Designing a nanobody against bacterial adenylyl-sulfate kinase

This site on bacterial adenylyl-sulfate kinase mixes acidic, basic and aromatic side chains across helices and loops. A binder has to cover the nonpolar parts while compensating every polar group it pulls away from water. All structures here come from modelling, and the effects on binding are predicted from those interfaces, not measured.

Target sequence: MAWHSTSREMNDPIPDPLITPPPTVLGREERWFSLGHRGATIWLTGLPGSGKSTLAAGVEQRLVSQGQPAYRLDGDALRAGLNRDLGFDEAGRNENLRRVAEVARLFADAGLVAIVSAISPLRAHRDLARSLHHASGLLFMEVFVDTPIEVCEARDPKGHYAMARAGELAGFTGVGGVYERPDAAELRLDPDRVEKNVDQILWRLDELSVPTPCKQG

Starting nanobody: DVQLQESGGGSVQAGGSLTLSCTASGLTFRGDAMGWYRQAPGKERELIATIDSDGDAYYKDSVQGRFIITRDNTGDNTKSTVTLQMNRLKPEDTAVYYCNTRVILSVFETWGQGTRVTVSS

This is the structural model for those sequences.
Amino acid sequence: MAWHSTSREMNDPIPDPLITPPPTVLGREERWFSLGHRGATIWLTGLPGSGKSTLAAGVEQRLVSQGQPAYRLDGDALRAGLNRDLGFDEAGRNENLRRVAEVARLFADAGLVAIVSAISPLRAHRDLARSLHHASGLLFMEVFVDTPIEVCEARDPKGHYAMARAGELAGFTGVGGVYERPDAAELRLDPDRVEKNVDQILWRLDELSVPTPCKQG
Amino acid sequence: DVQLQESGGGSVQAGGSLTLSCTASGLTFRGDAMGWYRQAPGKERELIATIDSDGDAYYKDSVQGRFIITRDNTGDNTKSTVTLQMNRLKPEDTAVYYCNTRVILSVFETWGQGTRVTVSS
């Protein structure tokens, strides 16, 4: 590679020669056709304790039992491996969500339903994930698990609300940290039985994924 | 291979009722949920009702309370009969109605001929 800055203007950046896009031999459309399934991402957002992880597990179980390839991207599992280098400060949380969005995009491109359950408190977090998928022509379904904070705090499944109220967790979402409600999620869920909320998610996914109309009879 | 055959369409006055039937055979994939779709002239096909293997039914808001999807699983597990009872029909329900096995995010487009429903005012 012969990068020569003198023949181009003085401040033009030099591309990184170590990052080369792979050749596109097998296209997404060919892969999906051979596998029989398209990919998509379901992105569950909501307060801590809203029930996101339970809903994600239910959606995964239902899709897999129906023969749809699906995989749940759990924040704790990712922080135990792929994201083990990241802290819980703002920079660490931002990078964690960026990596999760990129992994979800790859799973969707490969023909799986990626199921993300993440607080993702800022619209910027969710908009980044949405933009990555839209730029790749991939279906992205944002699901707002709209459980009121009073219900989340009463549940307090990990004791984290109590610790935050006692001053033991700085910046905990919903107490000292902000949660920005989605403006335009594809689906907003009120609290209900898990089975009903799972059905709503799957119905919405089906609506968003209806195949292009065909001319038959 | 899946074979789909819709029937029961016809002409009816607004406020009337019709019952559509669908036989689906050759179901070898585990996605045995069934759905009814419709396509009005010049519009995209839309999913309007679905029924899971457990018999749980779900409806688009525009037909909720007026349409009833049911299924009969008596007999061979490789064949399903699905019914759509349509009540209090409106002119905007005029469309060709299709049934299909519902495979979320499928790339395969196997459809029957559909059955035409015309609702006159």

Residues are numbered sequentially along each chain, without an antibody scheme. Every mutation is in the nanobody, and each mutant is made from and compared with the baseline, the best design so far. The starting design cannot be placed reliably on the target.

What does I104V, a shorter hydrophobic side chain in CDR3, do?

Result: Predicted binding is essentially unchanged, and the baseline stays. Neither version docks convincingly, so there are no contacts to compare.

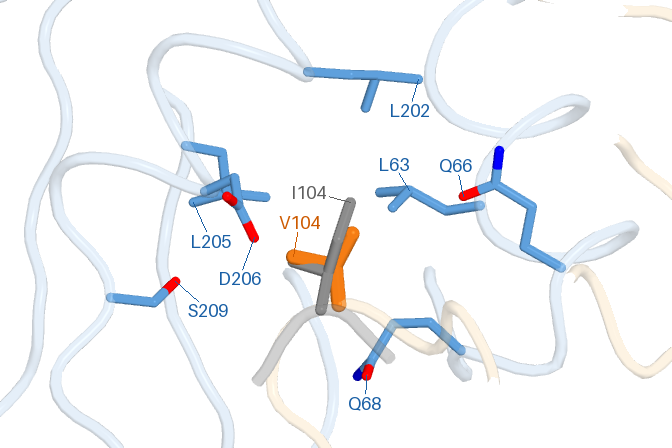
I104V near target Leu205, Asp206 and Ser209, with the old side chain gray, the new orange and target residues blue, as in all close-ups. Throughout, dashed lines are the polar contacts of just the one model drawn; a bond that most other predictions lack is treated as absent in the text.

How about a small polar residue there, I104S?

Result: This is predicted to stabilize the complex and becomes the baseline. A defined pose emerges, with Ser104 hydrogen-bonding to target Asp206 and resting against it and Ser209. The hydroxyl probably satisfies a carboxylate that isoleucine and valine could only shield from water.

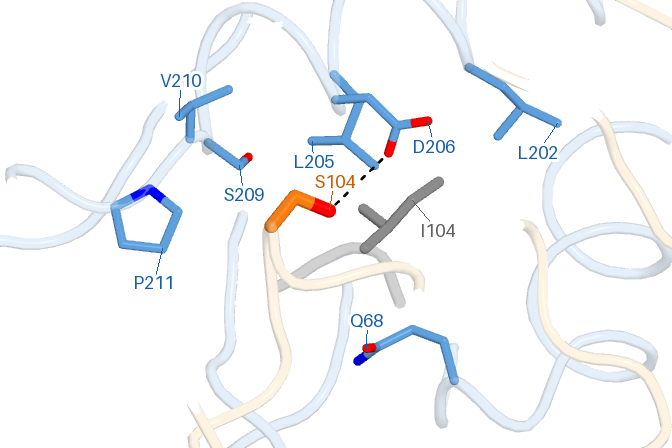
I104S beside target Asp206 and Ser209.

What follows from R102Y/L105A, both in CDR3?

Result: The mutant is a far poorer predicted binder and is dropped. In the baseline, Arg102 hydrogen-bonds to target Gln66 and forms a salt bridge with Asp206. Leu105 pairs backbones with target Arg38 and packs against Arg38, Ala40, Gln68 and Leu205. The mutant has no reliable pose; alanine's smaller reach may matter, but the two mutations cannot be separated.

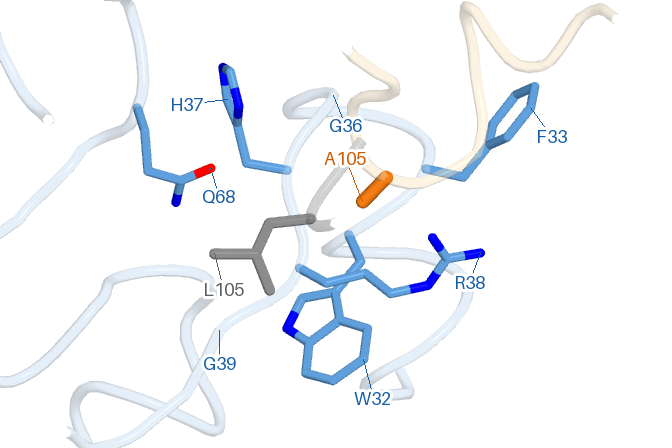
L105A near target Arg38 and Gln68, overlaid on the baseline pose.

How does D32Y/S104I, in CDR1 and CDR3, fare?

Result: It is predicted to destabilize the complex. The pose becomes uncertain, and the baseline stands. Asp32 only grazes target Gln66, whereas Ser104 bonds to Asp206, so the return of isoleucine is the likelier cause.

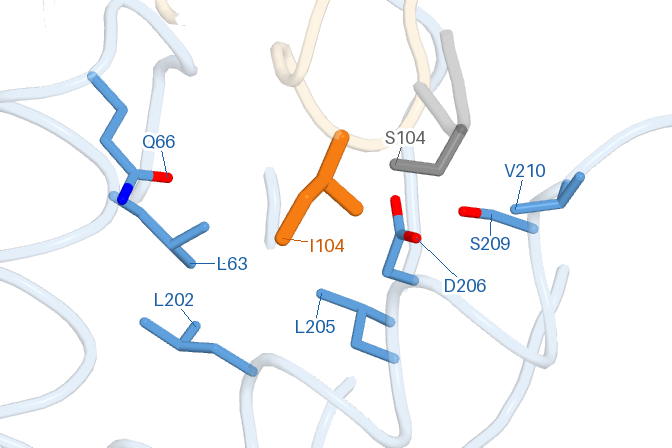
S104I near target Asp206 and Ser209.

What about D52G/F108L, in CDR2 and CDR3?

Result: Predicted binding is poorer, so neither is kept. Asp52 brushes target Arg62 and Gln66, and Phe108 packs against target Phe33. Neither smaller replacement holds a steady contact, though which loss matters is unclear.

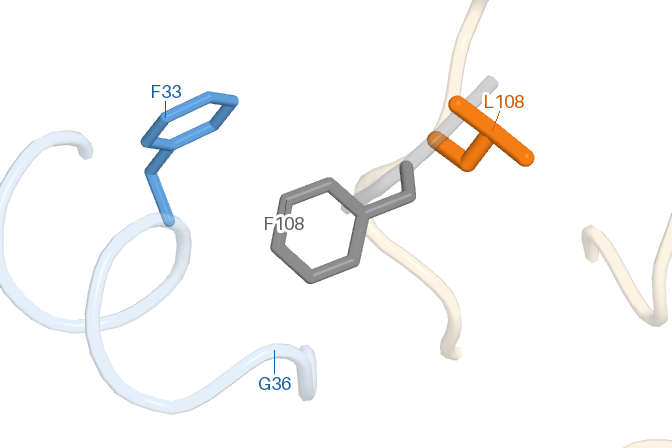
F108L near target Phe33 and Gly36.

What happens with the CDR3 pair S104I/E109S?

Result: A poorer predicted binder emerges and is discarded. Besides the hydroxyl at 104, it gives up Glu109, which forms a salt bridge with target Arg38 and lies against Pro211. No dependable pose remains, but isoleucine alone could explain that.

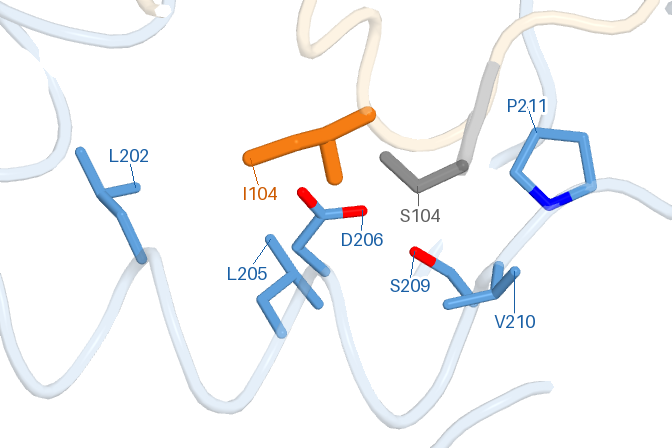
S104I near target Asp206, Ser209 and Pro211.

How does G31I/S104L, adding hydrophobic bulk to CDR1 and CDR3, compare?

Result: The pair is predicted to destabilize the complex and is set aside. Gly31 has only a glancing contact with target Gln66, and the mutant does not dock reliably. Leucine, like isoleucine, cannot hydrogen-bond to target Asp206 through its side chain, a plausible contributor.

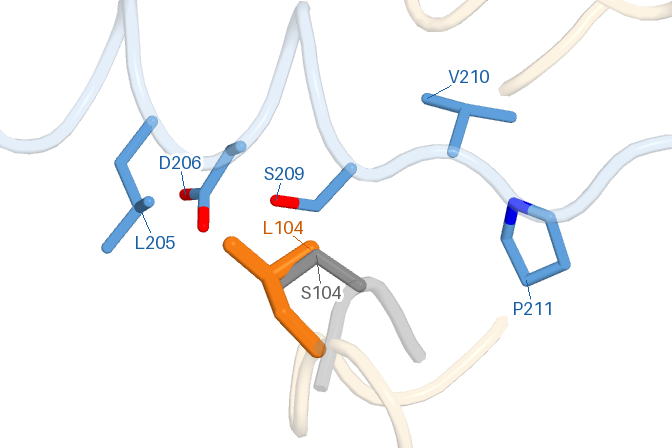
S104L near target Asp206 and Ser209, overlaid on the baseline pose.

What does V107R do in CDR3?

Result: It is predicted to destabilize the complex severely and is rejected. Val107 nestles among target Trp32, Phe33, Gly36, His37 and Arg38, and with arginine the pose is lost. A long, positive side chain probably fits badly into this partly aromatic niche beside another arginine.

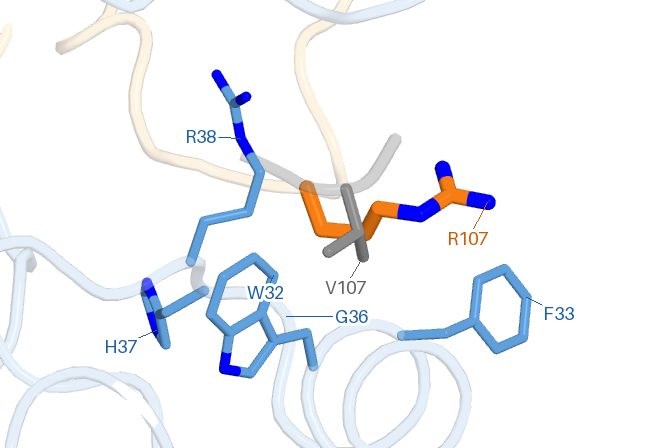
V107R among target Trp32, Phe33, His37 and Arg38.

And S104P/V107A, in the same loop?

Result: This is a poorer predicted binder, so the baseline holds. Proline removes the hydroxyl that meets target Asp206 and constrains the backbone, while alanine offers less surface to target Trp32 and Phe33. Either could explain why no clear pose survives.

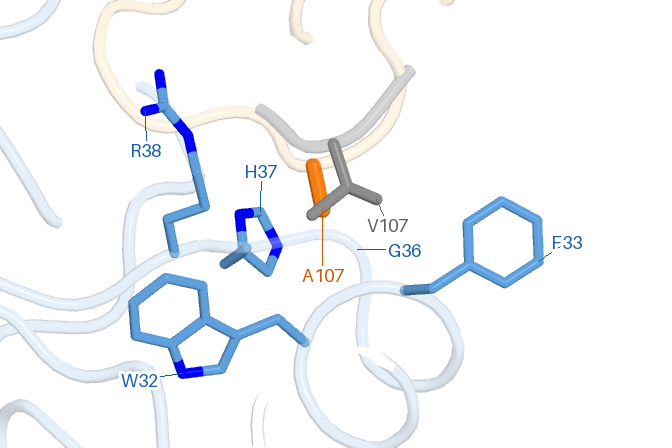
V107A near target Trp32, Phe33 and His37.

What is the effect of G31Y/D52L, in CDR1 and CDR2?

Result: The complex is predicted to be less stable, and both are dropped. The new residues merely skim target Gln66. Elsewhere, Arg102 loses its hydrogen bond to that glutamine and Val103 leaves target Pro211, suggesting that the added bulk disturbs the fit.

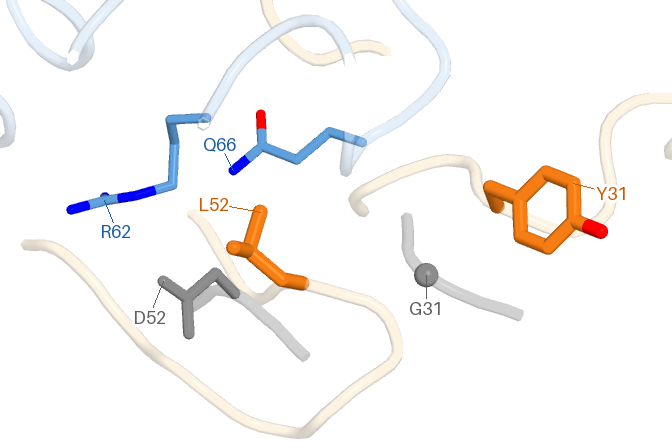
G31Y/D52L near target Arg62 and Gln66.

How does S104I/E109D, which shortens an acidic CDR3 side chain, perform?

Result: It is a poorer predicted binder and is not retained. Aspartate preserves the charge that Glu109 presents to target Arg38, yet the pose is again unresolved. Losing the bond from Ser104 to target Asp206 is the likelier explanation.

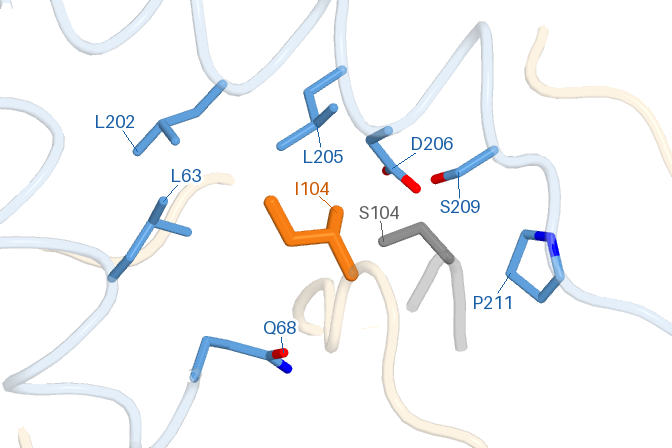
S104I near target Leu205, Asp206 and Ser209.

What comes of Y59F/F108S, in CDR2 and CDR3?

Result: Predicted stability is about the same, leaving the baseline in place. Either ring at 59 hardly reaches target Trp203. Ser108 loses the packing on target Phe33, while Glu44 gains contact with target Thr212 and Arg102 settles against Asp206. The ring at 108 therefore seems dispensable.

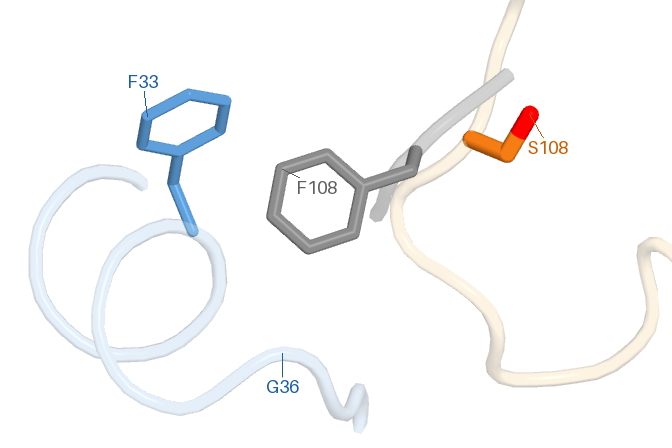
F108S near target Phe33 and Gly36.

What about D52N/F108R, also in CDR2 and CDR3?

Result: This better predicted binder becomes the baseline. Arg108 replaces ring packing with hydrogen bonds to the backbone of target Phe33 and Ser34. Asn52 lightly touches target Arg62 and Asp199, where a neutral amide may sit more comfortably than an acid. Arg102 gains packing on target Asp206, and Lys60 leaves target Trp203. Neither mutation can be credited alone.

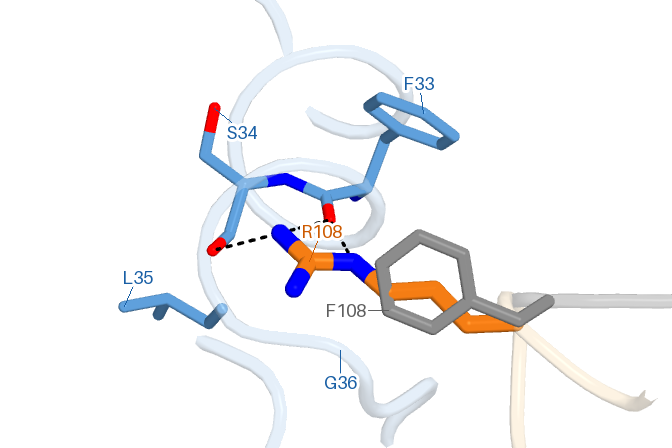
F108R near target Phe33 and Ser34.

How do the amides of D32N/S106N, in CDR1 and CDR3, fare?

Result: They are predicted to destabilize the complex greatly and are discarded. Position 32 still only grazes target Gln66. Asn106, however, loses the backbone hydrogen bond that Ser106 makes to target Arg38, and Leu105 slips off target Leu205 and Ser209. This suggests a displaced CDR3.

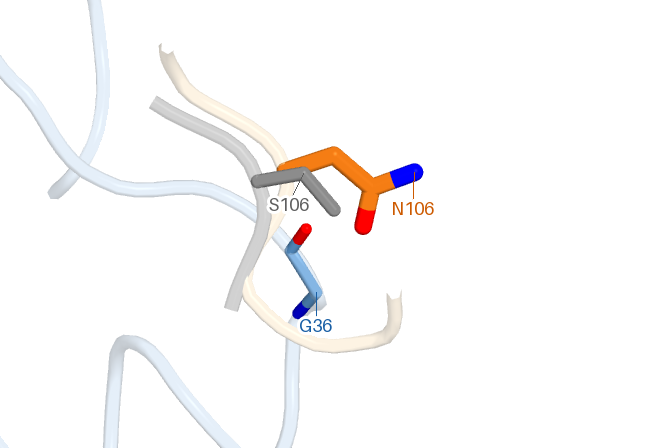
S106N near target Gly36.

What does F29R/V103G do in CDR1 and CDR3?

Result: Predicted binding is poorer, and the baseline stays. Where Phe29 scarcely meets target Gln66, Arg29 bonds to the Ser65 backbone and packs on Gly67. But Gly103 loses valine's contact with target Pro211, Ser104 packs less on Asp206, and Arg108 loses its bond to Ser34. Lys60 regains target Trp203. A looser CDR3 may outweigh the gains.

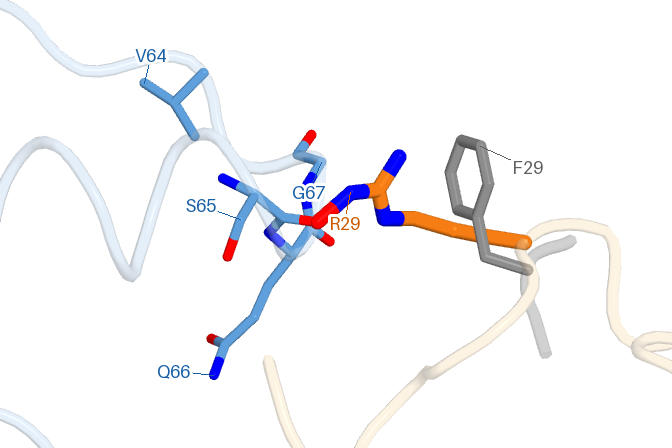
F29R near target Ser65 and Gly67, with the old binder overlaid on the new pose.

What does the CDR2 charge reversal D56R do?

Result: It is predicted to destabilize the complex and is not kept. Asp56 lies near the like-charged target Asp199. Arginine turns this into a salt bridge and packs on target Glu195, but approaches the positive Arg62, probably exchanging one repulsion for another. Leu105 also leaves target Leu205, although Lys60 reaches Trp203 and the Ser104 backbone bonds to Ser209.

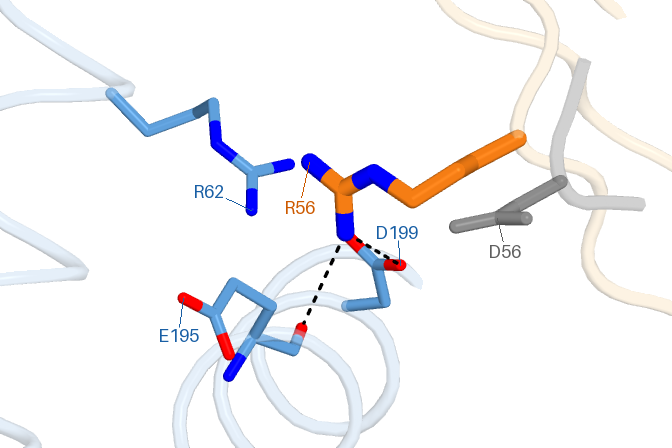
D56R among target Arg62, Glu195 and Asp199.

What happens when D56G/R102A removes charges from CDR2 and CDR3?

Result: The pair is predicted to stabilize the complex and becomes the baseline. Gly56 makes no steady contact, ending the like-charge encounter with target Asp199. Ala102 surrenders arginine's bonds to target Gln66 and Asp206, but Ala33 now packs on Gln66 and pairs backbones with it, and framework Tyr37 hydrogen-bonds to Asp206. Tyr58 loses its contacts with target Asp199 and Trp203. The smaller residues may let the nanobody reseat, though their separate shares are unknown.

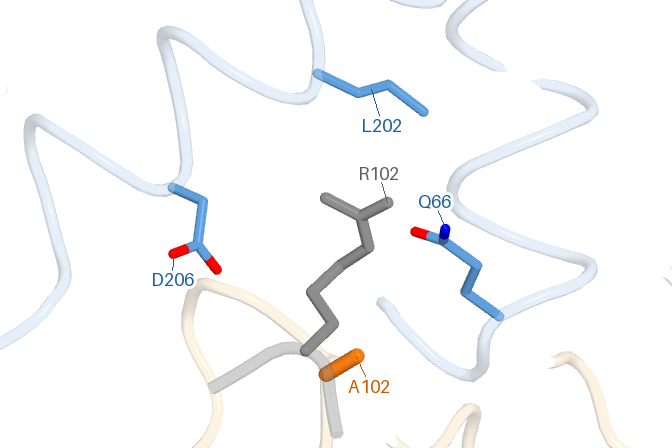
R102A near target Gln66 and Asp206.

How does G31I/V103G, in CDR1 and CDR3, compare?

Result: It is a much poorer predicted binder and is rejected. In the baseline, Gly31 skims target Gln66 and Gly67, and Val103 packs on Gly67 and Gln68. The mutant has no trustworthy pose, perhaps through crowding at 31, lost packing at 103, or both.

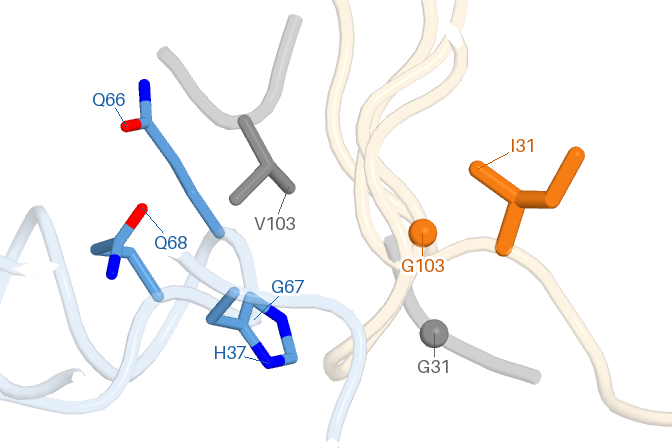
G31I/V103G near target Gln66, Gly67 and Gln68, overlaid on the baseline pose.

The best design carries D52N/D56G/R102A/S104 in its final state, together with Arg108, which amounts to D52N/D56G/R102A/I104S/F108R relative to the start. It is a far better predicted binder than the starting nanobody, with moderate confidence in the modelled interface.

Final nanobody: DVQLQESGGGSVQAGGSLTLSCTASGLTFRGDAMGWYRQAPGKERELIATINSDGGAYYKDSVQGRFIITRDNTGDNTKSTVTLQMNRLKPEDTAVYYCNTAVSLSVRETWGQGTRVTVSS

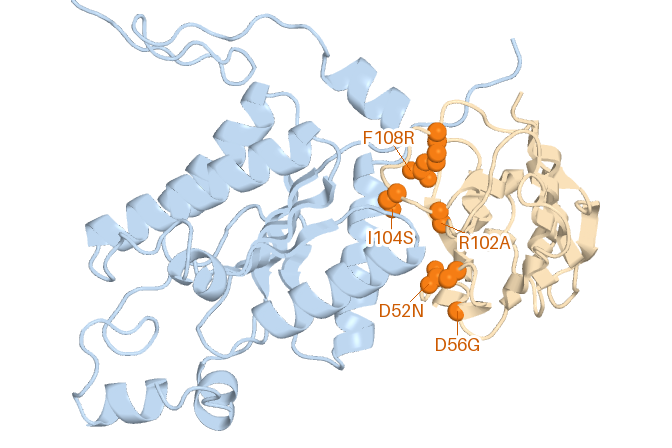
The final complex, with the target pale blue, the nanobody pale orange and side chains that differ from the start as orange spheres.

The predictions favor an interface centered on CDR3: a small hydrogen-bond donor at 104 for target Asp206, and a compact hydrophobic residue at 107 against target Trp32 and Phe33. Leu105 and Val107 pair backbones with target Arg38 and Gly36, while Val103 covers target Gly67 and Gln68.

Around this core, the model has Tyr37 bonding to target Asp206, Ala33 to Gln66 and Asn52 to Ser65. Leu47, Thr50 and Lys60 pack on target Trp203, and Tyr58 on Arg62. Lys60 and Asp61 form salt bridges with target Glu207 and Lys196, respectively.

On evidence from paired mutations, the predictions also favor small uncharged residues at 56 and 102, asparagine at 52, arginine at 108, and keeping Gly31, Val103, Leu105 and Ser106. They argue against hydrophobic residues at 104, arginine at 107, and a salt bridge at 56 that brings like charges together.